# Reshaping a minibinder against a bacterial DUF4174 protein

The surface this minibinder covers belongs to a bacterial DUF4174 domain-containing protein. It is built largely from loops and helices, with a tryptophan and a leucine lying among charged side chains. Every structure here, and every verdict on whether a swap strengthens, weakens or preserves binding, comes from computation rather than measurement.

Target sequence: MKAILILLLATLAFTAHATDNPLQAELWKTRPLILLADDADDPLLVRVREALAQPANREAFAERDMVLYTVVGRAGQRNDQPLDPIATRRLLLALDAGNRRPQLILLGKDGGKKIQQGADADLRVIFAAIDRMPMRQGE

Starting binder, 68 residues: SDFFDVGNMTKKDLEKLGDDYQKMMKKAKERAKGYKGLSEEQLIEAVMTAKEKRLLRIQQEASAKYPD

Predicted complex (target, then binder):
């Protein structure tokens, strides 16, 4: 137990950031899907938003307790609600995703990064990965 | 004891843990603003109460027992 505590504490560091990372509010509640893109018409961003415009995919998304975060340039949103710029910067720092865009990142309910993919990411593959998670199977 | 027992936590128990953890971390980070050059371990010792350290351990154990 103490070895697990020490290891996981390193991933939840008290770094010098003054404001809360908005992803902390998602812990044990949702499975955030985060899209990082340089511009609003990035093909990955468009493809995922078009998929979620379909009612069956929107229902599948909600049923898996998912929430959508998008960052275009430095402008972040949560389910189409703008994040302030400081919160967006804190989110990007916490993700530690590197500089490549576009990216798709899935966090589990435990706050862990489960999937990190580039332009070829596919929502159906994301749903399948969630469905293999132990907590998902107990829902 | 109940402090270290993350046994059969329900969805609601985990959601409450997430809420409590978020509130604790916000307070601890606010207290940490007055410190410079400390490691994470040193900051935890400097700014967290014994009760808050127990919550940190409960979160770590829950993440190990209920990976998602």
């Amino acid at each position: 137990m103490k070895a697990i505590l020490i290891l996981l504490l390193a991933t939840l560091a008290f770094t010098a950031h003054a404001t809360d990372n908005p992803l902390q509010a998602e812990l044990w509640k949702t499975r955030p899907l985060i899209l990082l893109a340089d511009d609003a018409d990035d093909p990955l961003l468009v493809r995922v938003r078009e998929a979620l415009a379909q009612p069956a995919n929107r229902e599948a998304f909600a049923e898996r307790d998912m929430v959508l975060y998008t960052v275009v340039g430095r402008a972040g949103q949560r389910n189409d609600q703008p994040l302030d710029p400081i919160a967006t910067r804190r989110l990007l720092l916490a993700l530690d995703a590197g500089n490549r865009r576009p990216q798709l990142i899935l966090l589990g309910k435990d706050g862990g990064k489960k999937i990190q993919q580039g332009a070829d990411a596919d929502l159906r593959v994301i749903f399948a990965a969630i469905d293999r998670m132990p907590m998902r199977q107990g829902e | 004891s109940d402090f270290f027992d993350v046994g059969n936590m329900t969805k609601k128990d985990l959601e409450k843990l997430g809420d409590d953890y978020q509130k604790m971390m916000k307070k601890a980070k606010e207290r940490a603003k007055g410190y410079k050059g400390l490691s994470e371990e040193q900051l935890i010792e400097a700014v967290m109460t014994a009760k808050e350290k127990r919550l940190l351990r409960i979160q770590q154990e829950a993440s190990a027992k209920y990976p998602d």

At the start, the binder's first helix runs past target Gln24, Leu27, Trp28 and Lys29. Its second helix lies against target Phe14, its third also meets Trp28, and its tail reaches target Arg31. Each round applies script-chosen swaps to the baseline, the best design so far. Swap names always refer to the binder.

## Round 1: D20E+Q22A

Is predicted binding diminished in the D20E+Q22A variant?

Result: No, it is enhanced, and both swaps enter the baseline. In the first helix, binder Gln22 rests against target Gln24 and Ala25, while the smaller Ala22 touches only Gln24. Binder position 20 makes no lasting contact as Asp or Glu. Both new residues favor helices, which may help, but neither can be credited alone.

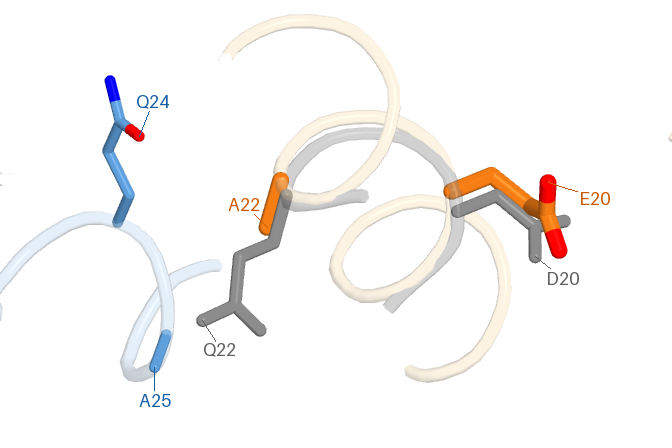
D20E+Q22A near target Gln24 and Ala25, with old side chains in gray, new ones in orange and target residues in blue. In every panel, a dashed line is a polar contact in that particular model; only those that persist from model to model count as bonds in the text.

## Round 2: K26N+S63A

Would the K26N+S63A variant be expected to lose grip on the target?

Result: No, its modelled grip stays about the same, and the baseline stands. Binder Lys26 leans on target Asp20, which Asn26 only grazes. In the third helix, binder position 63 skims target Trp28 and Asp110 as either Ser or Ala.

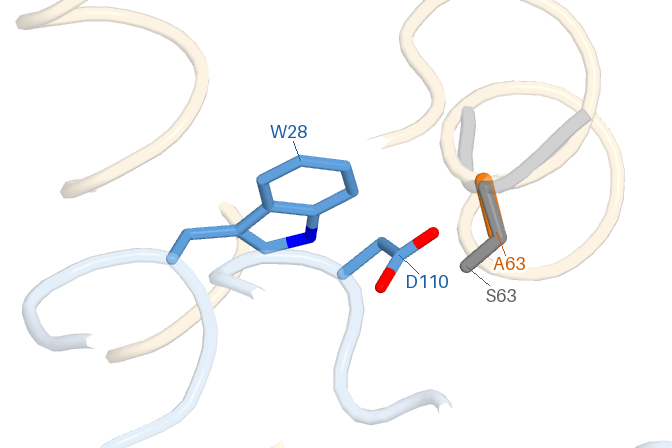
S63A beside target Trp28 and Asp110.

## Round 3: K26N+K29E

Does computed binding rise after K26N+K29E?

Result: Yes, it rises, and both swaps are carried forward. Binder Asn26 now hydrogen-bonds to target Asp20. Binder Lys29 had touched target Ala13 and formed a salt bridge with Asp20; Glu29 instead bridges to target Arg90, hydrogen-bonds to Gln24 and touches Ile6. The binder shifts, taking its Met25 and Ala28 off target Phe14. The new polar pairings plausibly outweigh that lost packing.

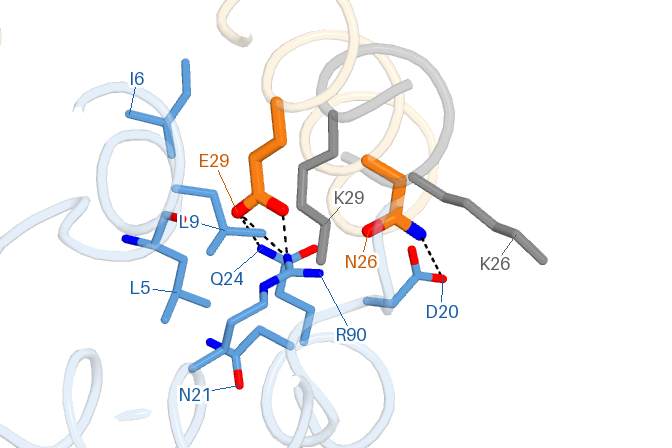
K26N+K29E with target Ile6, Asp20, Gln24 and Arg90.

## Round 4: E15M

Does E15M diminish predicted binding?

Result: No, it is essentially unchanged, so the baseline keeps Glu15. This first-helix position hydrogen-bonds to target Lys29 through its backbone, which methionine can do too. Met15 adds packing against that lysine as the binder shifts, with no evident benefit.

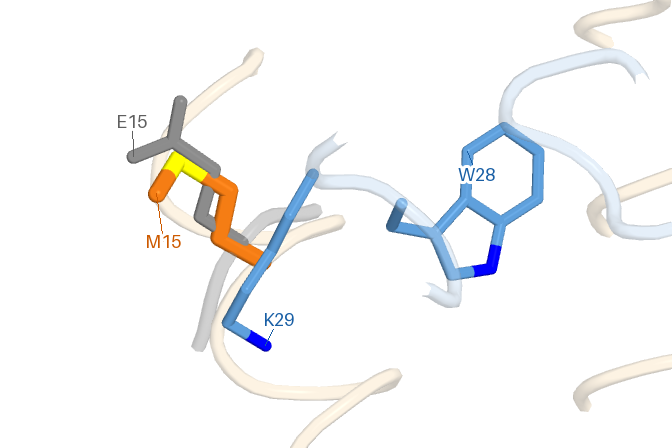
E15M next to target Trp28 and Lys29.

## Round 5: L14F+E29G

If L14F+E29G were made, would its grip loosen?

Result: No, its predicted grip holds about steady, and neither swap is kept. Binder Phe14 lies against target Trp28 and Met135, as Leu14 does. Binder Gly29 gives up the glutamate's links to target Gln24 and Arg90, but the binder resettles and its Met25 regains target Phe14. Gains and losses may cancel.

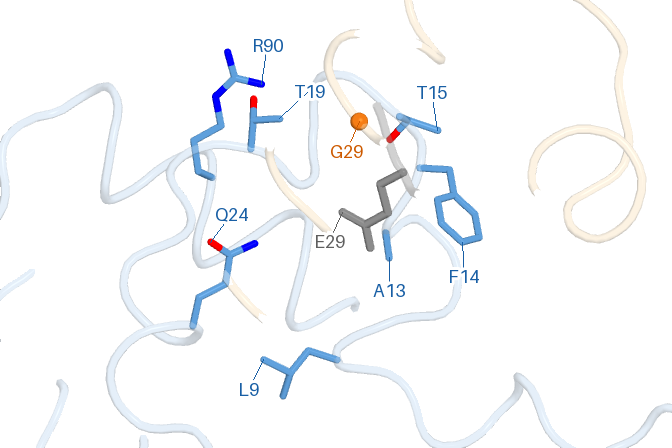
E29G with target Phe14, Thr19, Gln24 and Arg90.

## Round 6: D19N+E29K

Does modelled binding go up with D19N+E29K?

Result: No, it falls, and the baseline stays. Binder Asp19 forms a salt bridge with target Lys29, which neutral Asn19 reduces to a hydrogen bond. On the binder, lysine at position 29 abandons target Arg90 and Gln24 for Ala18 and Thr19. Each swap removes a charge pair, so either could be responsible.

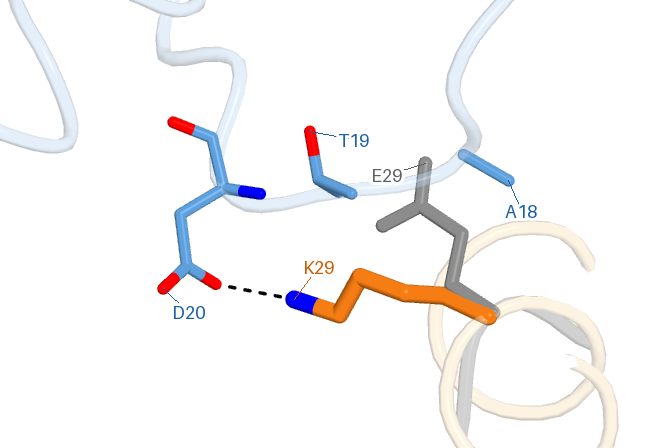
E29K near target Ala18, Thr19 and Asp20, with the old binder laid onto the new pose.

## Round 7: A22S

Is computed binding weaker in the A22S variant?

Result: No, it is about level, and Ala22 remains. Binder Ser22 sits against target Gln24 just as alanine does, and its hydroxyl gains no hydrogen bond to the target. Either small side chain seems to fit.

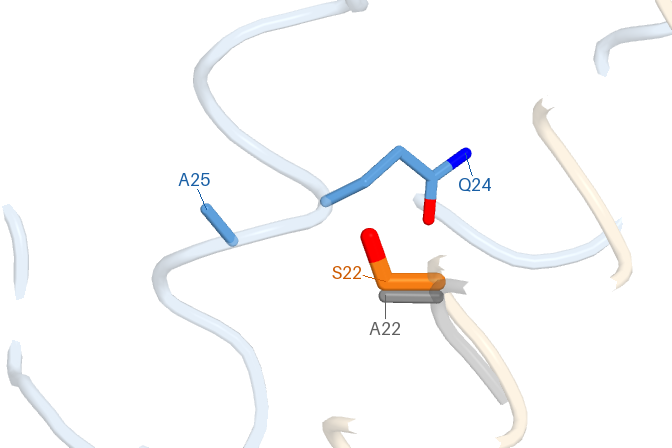
A22S beside target Gln24 and Ala25.

## Round 8: K11G+L14A

Would K11G+L14A cost the binder some of its grip?

Result: Yes, its predicted grip loosens sharply, and the pair is dropped. Binder Gly11 removes a positive charge from near target Lys109, which ought to be welcome. However, binder Ala14 keeps only target Trp28, where Leu14 also reaches Met135. Thinner hydrophobic packing, a first helix destabilized by glycine, or both could explain the loss.

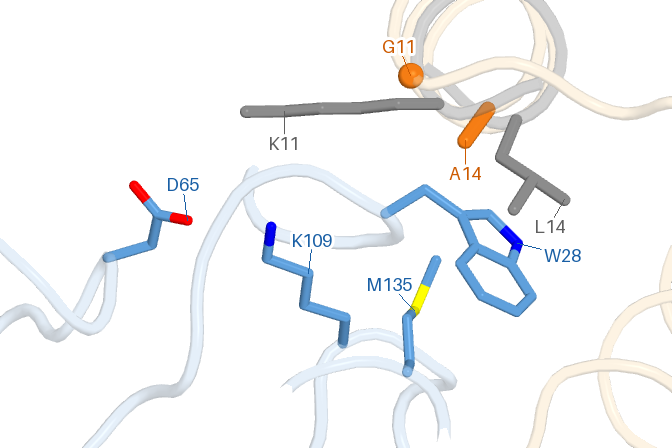
K11G+L14A with target Trp28, Asp65, Lys109 and Met135.

## Round 9: L14Y

Does predicted binding rise after L14Y?

Result: No, it falls, so Leu14 stays. Binder Tyr14 still meets target Trp28 and Met135, but the binder moves: its Tyr66 leaves target Trp28 and its Gln59 leaves Leu27. Phenylalanine was tolerated here alongside E29G, so the trouble may be tyrosine's hydroxyl in a greasy spot more than the ring itself.

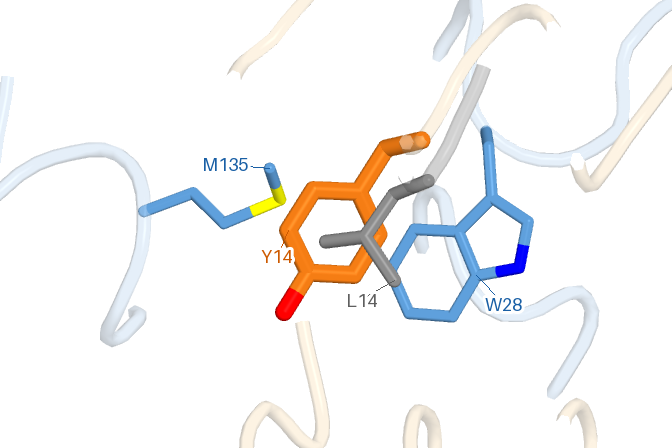
L14Y against target Trp28 and Met135.

## Round 10: D68Y

Is modelled binding diminished by D68Y?

Result: Yes, greatly, and the baseline keeps Asp68. This last binder residue forms a salt bridge with target Arg31, hydrogen-bonds to the backbone of Lys109 and uses its own backbone to bond with Asp110. Tyr68 trades those for packing on target Trp28 and a backbone hydrogen bond to Arg31. A compact carboxylate appears to suit this positively charged corner far better than a neutral ring.

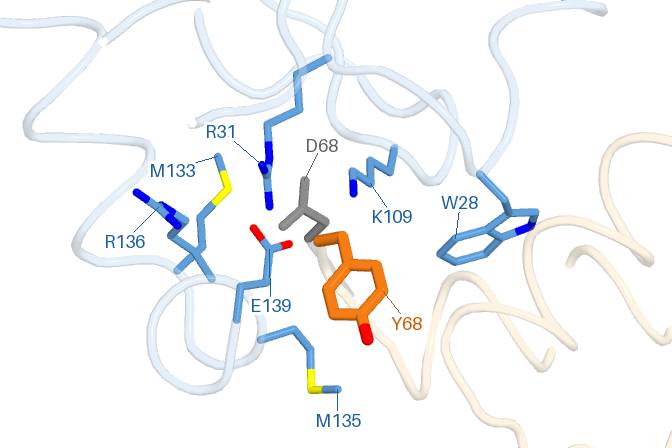
D68Y among target Trp28, Arg31, Lys109, Met133 and Met135.

## Round 11: A32M+Q59V

If A32M+Q59V were made, would it lose grip?

Result: Yes, its grip is predicted to loosen, and neither swap is adopted. In the third helix, binder Gln59 touches target Leu27 and Trp28 and hydrogen-bonds to the tryptophan. Val59 retains only the Trp28 packing, and binder Tyr66 slips off that ring. Binder Met32 reaches target Leu12 and Ala13, where Ala32 had no stable contact, but this apparently does not compensate.

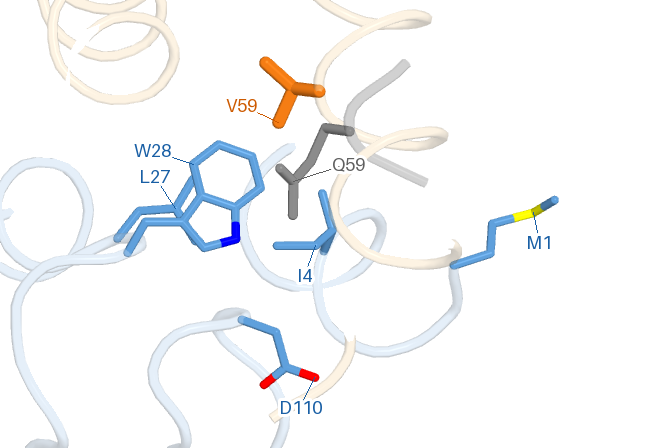
Q59V with target Leu27, Trp28 and Asp110.

## Round 12: S63A

Does computed binding increase with S63A alone?

Result: Yes, it increases, and Ala63 joins the baseline. Binder Ser63 presses on target Asp110, whereas alanine only brushes Asp110 and Trp28. As the binder shifts, its Glu29 packs against target Arg90, its Glu30 gains a salt bridge to that arginine despite nearing target Asp20, and its Lys11 moves away from target Lys109.

The benefit may therefore come from repositioning. The same swap made no clear difference with K26N in round 2, before binder Glu29 was present, which suggests that context matters.

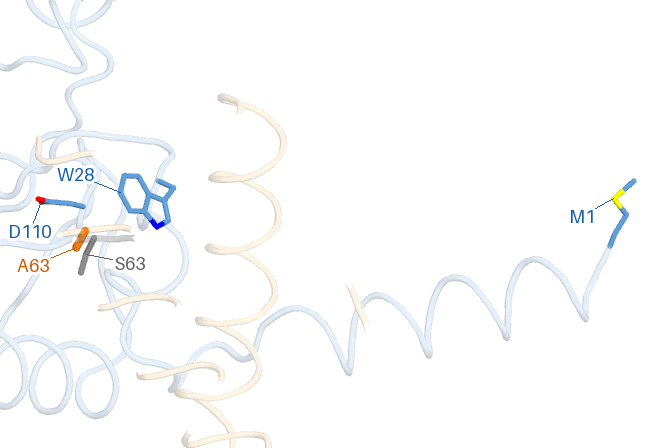
S63A near target Met1, Trp28 and Asp110.

## Round 13: E29D+Y66E

Is predicted binding diminished in the E29D+Y66E variant?

Result: Yes, severely, and the baseline is unchanged. No reliable bound arrangement emerges, so the new contacts are unknown. In the baseline, binder Glu29 pairs with target Arg90, and Tyr66 in the binder's tail rests on target Trp28. Aspartate may be too short for the first role, and glutamate is probably a poor substitute for an aromatic ring.

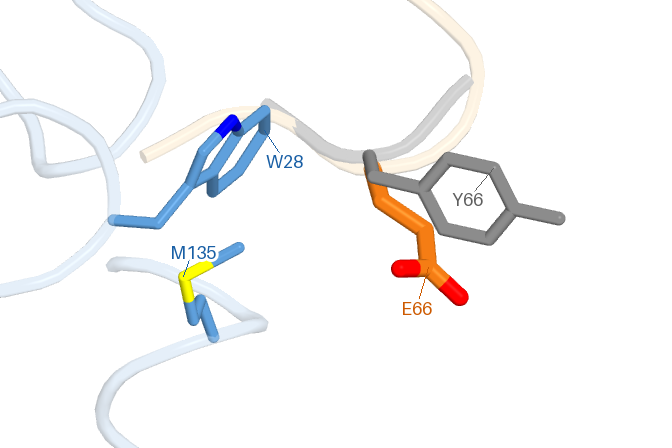
Y66E with target Trp28 and Met135.

## Round 14: G18F+E29D

Would the binder's grip slacken with G18F+E29D?

Result: Yes, its expected grip slackens greatly, and both swaps are discarded. Again the binder cannot be placed with confidence. Its Gly18, in the first helix, lies just within reach of target Gln24, Leu27, Trp28 and Lys29, so phenylalanine may have no room. Since E29D also appears in the previous round, it could contribute to both losses.

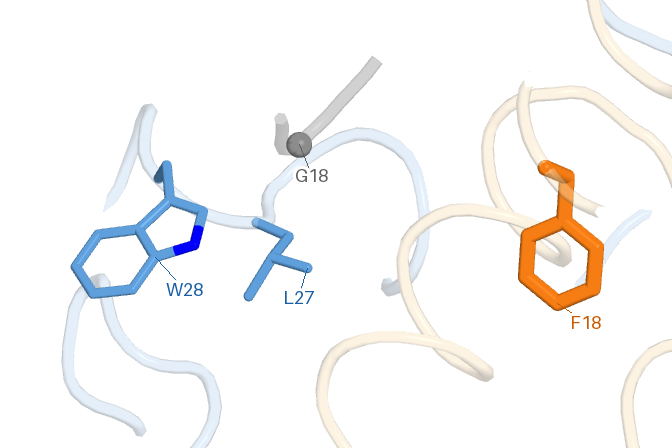
G18F near target Leu27 and Trp28, with the variant laid onto the earlier design's pose.

## Round 15: K33P+A63V

Does modelled binding rise after K33P+A63V?

Result: No, it falls steeply, and the baseline holds. Binder Pro33 removes a positive charge near target Arg90, but proline tends to break helices. Binder Val63 presses on target Trp28 and Asp110, which alanine only skims, and binder Gln59 loses its hold on target Leu27 and the Asp110 backbone. A distorted first helix and crowding at position 63 are both plausible causes.

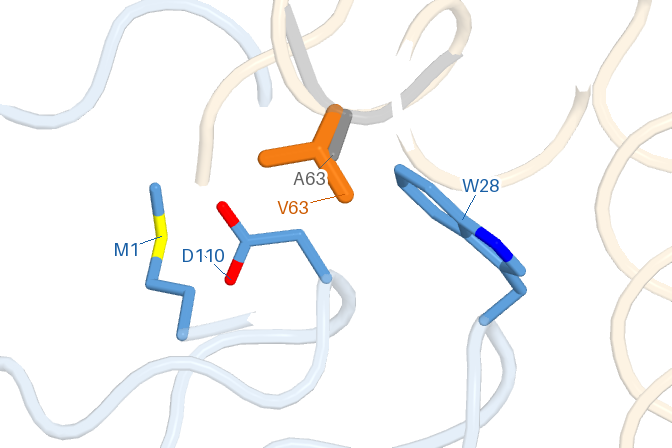
A63V beside target Trp28 and Asp110, with the old binder laid onto the new pose.

## Round 16: M25S+E29K

Does M25S+E29K weaken computed binding?

Result: Yes, by a wide margin, so neither swap stays. Binder Ser25 replaces methionine's packing on target Gln24 with a hydrogen bond. Binder Lys29 also bonds to Gln24 and touches target Thr19, but forfeits the glutamate's salt bridge to Arg90. This echoes round 6, although E29K has a companion swap both times.

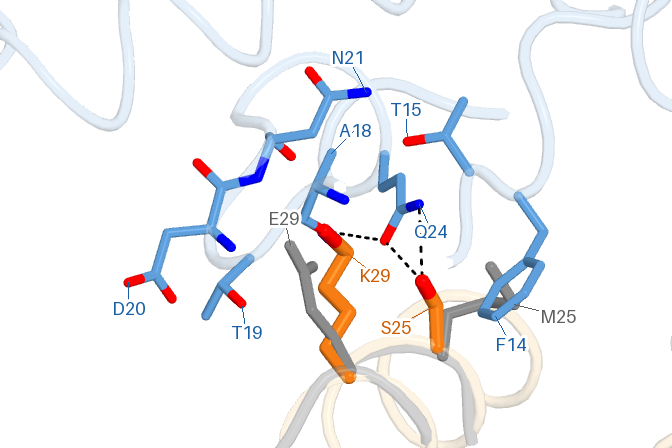
M25S+E29K near target Thr19, Asp20 and Gln24, with the old binder laid onto the new pose.

## Round 17: E29Y+Q59E

If E29Y+Q59E were made, would it hold the target less firmly?

Result: Yes, far less firmly by prediction, and the pair is set aside. There is no trustworthy model of the complex to explain why. Binder Tyr29 cannot form a salt bridge with target Arg90, and binder Glu59 would put a negative charge near target Asp110, whose backbone hydrogen-bonds with the baseline's Gln59.

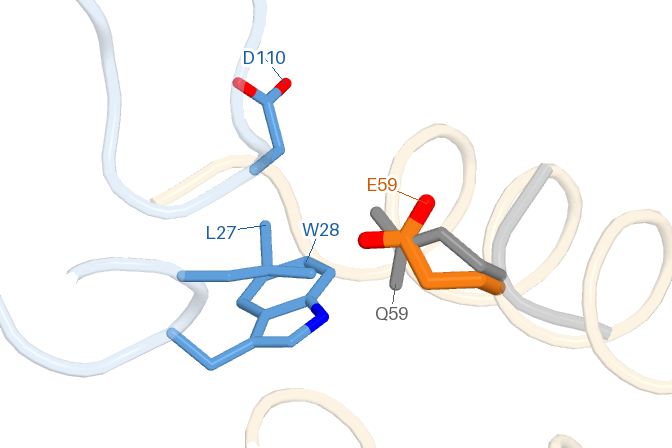
Q59E with target Leu27, Trp28 and Asp110, the variant laid onto the earlier design's pose.

## Round 18: Y21I

Does predicted binding improve after Y21I?

Result: No, it declines, and Tyr21 is retained. Both side chains touch target Leu27, but with isoleucine the binder shifts, and its Asn26 and Glu29 lose their packing on target Asp20 and Arg90, respectively. The larger ring may help seat the first helix.

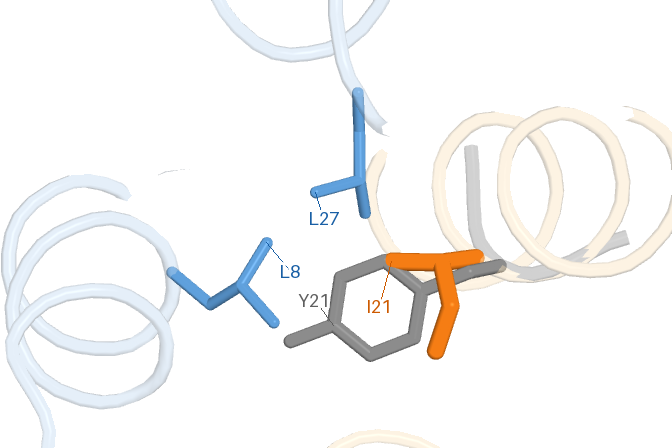
Y21I near target Leu8 and Leu27, with the old binder laid onto the new pose.

## What this target wants from a binder

The best design is the baseline from round 12, carrying D20E+Q22A+K26N+K29E+S63A. It is predicted to bind far better than the starting design, and its interface is modelled with confidence.

Final binder: SDFFDVGNMTKKDLEKLGDEYAKMMNKAEERAKGYKGLSEEQLIEAVMTAKEKRLLRIQQEAAAKYPD

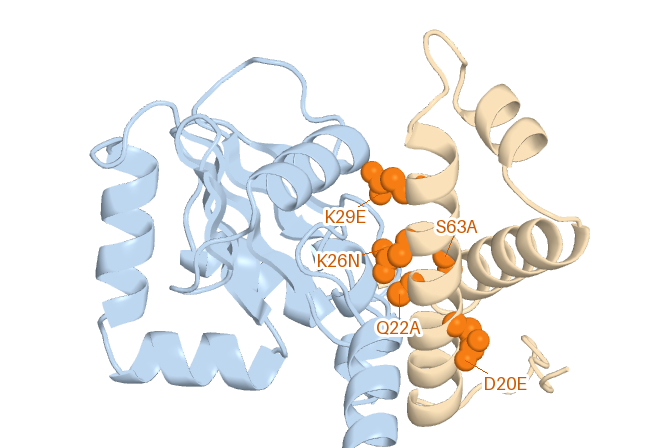
The whole final complex, with the target in pale blue, the binder in pale orange and side chains that differ from the start as orange spheres.

The predictions favor surrounding target Trp28 and Leu27 with hydrophobic side chains: binder Leu14, Leu17, Tyr21 and Tyr66, joined by a neutral, hydrogen-bonding Gln59. They also favor small residues at binder positions 22 and 63, and possibly 18.

Around that core, they favor acids facing the target's basic residues: binder Asp68 at target Arg31, Asp19 at target Lys29, and Glu29 and Glu30 at target Arg90. Binder Asn26 adds a hydrogen bond to target Asp20. The case for Asp68 is the cleanest, since Glu29 never changes alone and its loss is tolerated in L14F+E29G.

The clearest things to avoid in the binder are tyrosine at 14 or 68 and isoleucine at 21. Paired swaps also argue, less directly, against alanine at 14, lysine, aspartate or tyrosine at 29, replacing Gln59 or Tyr66, and helix breakers at 11 or 33.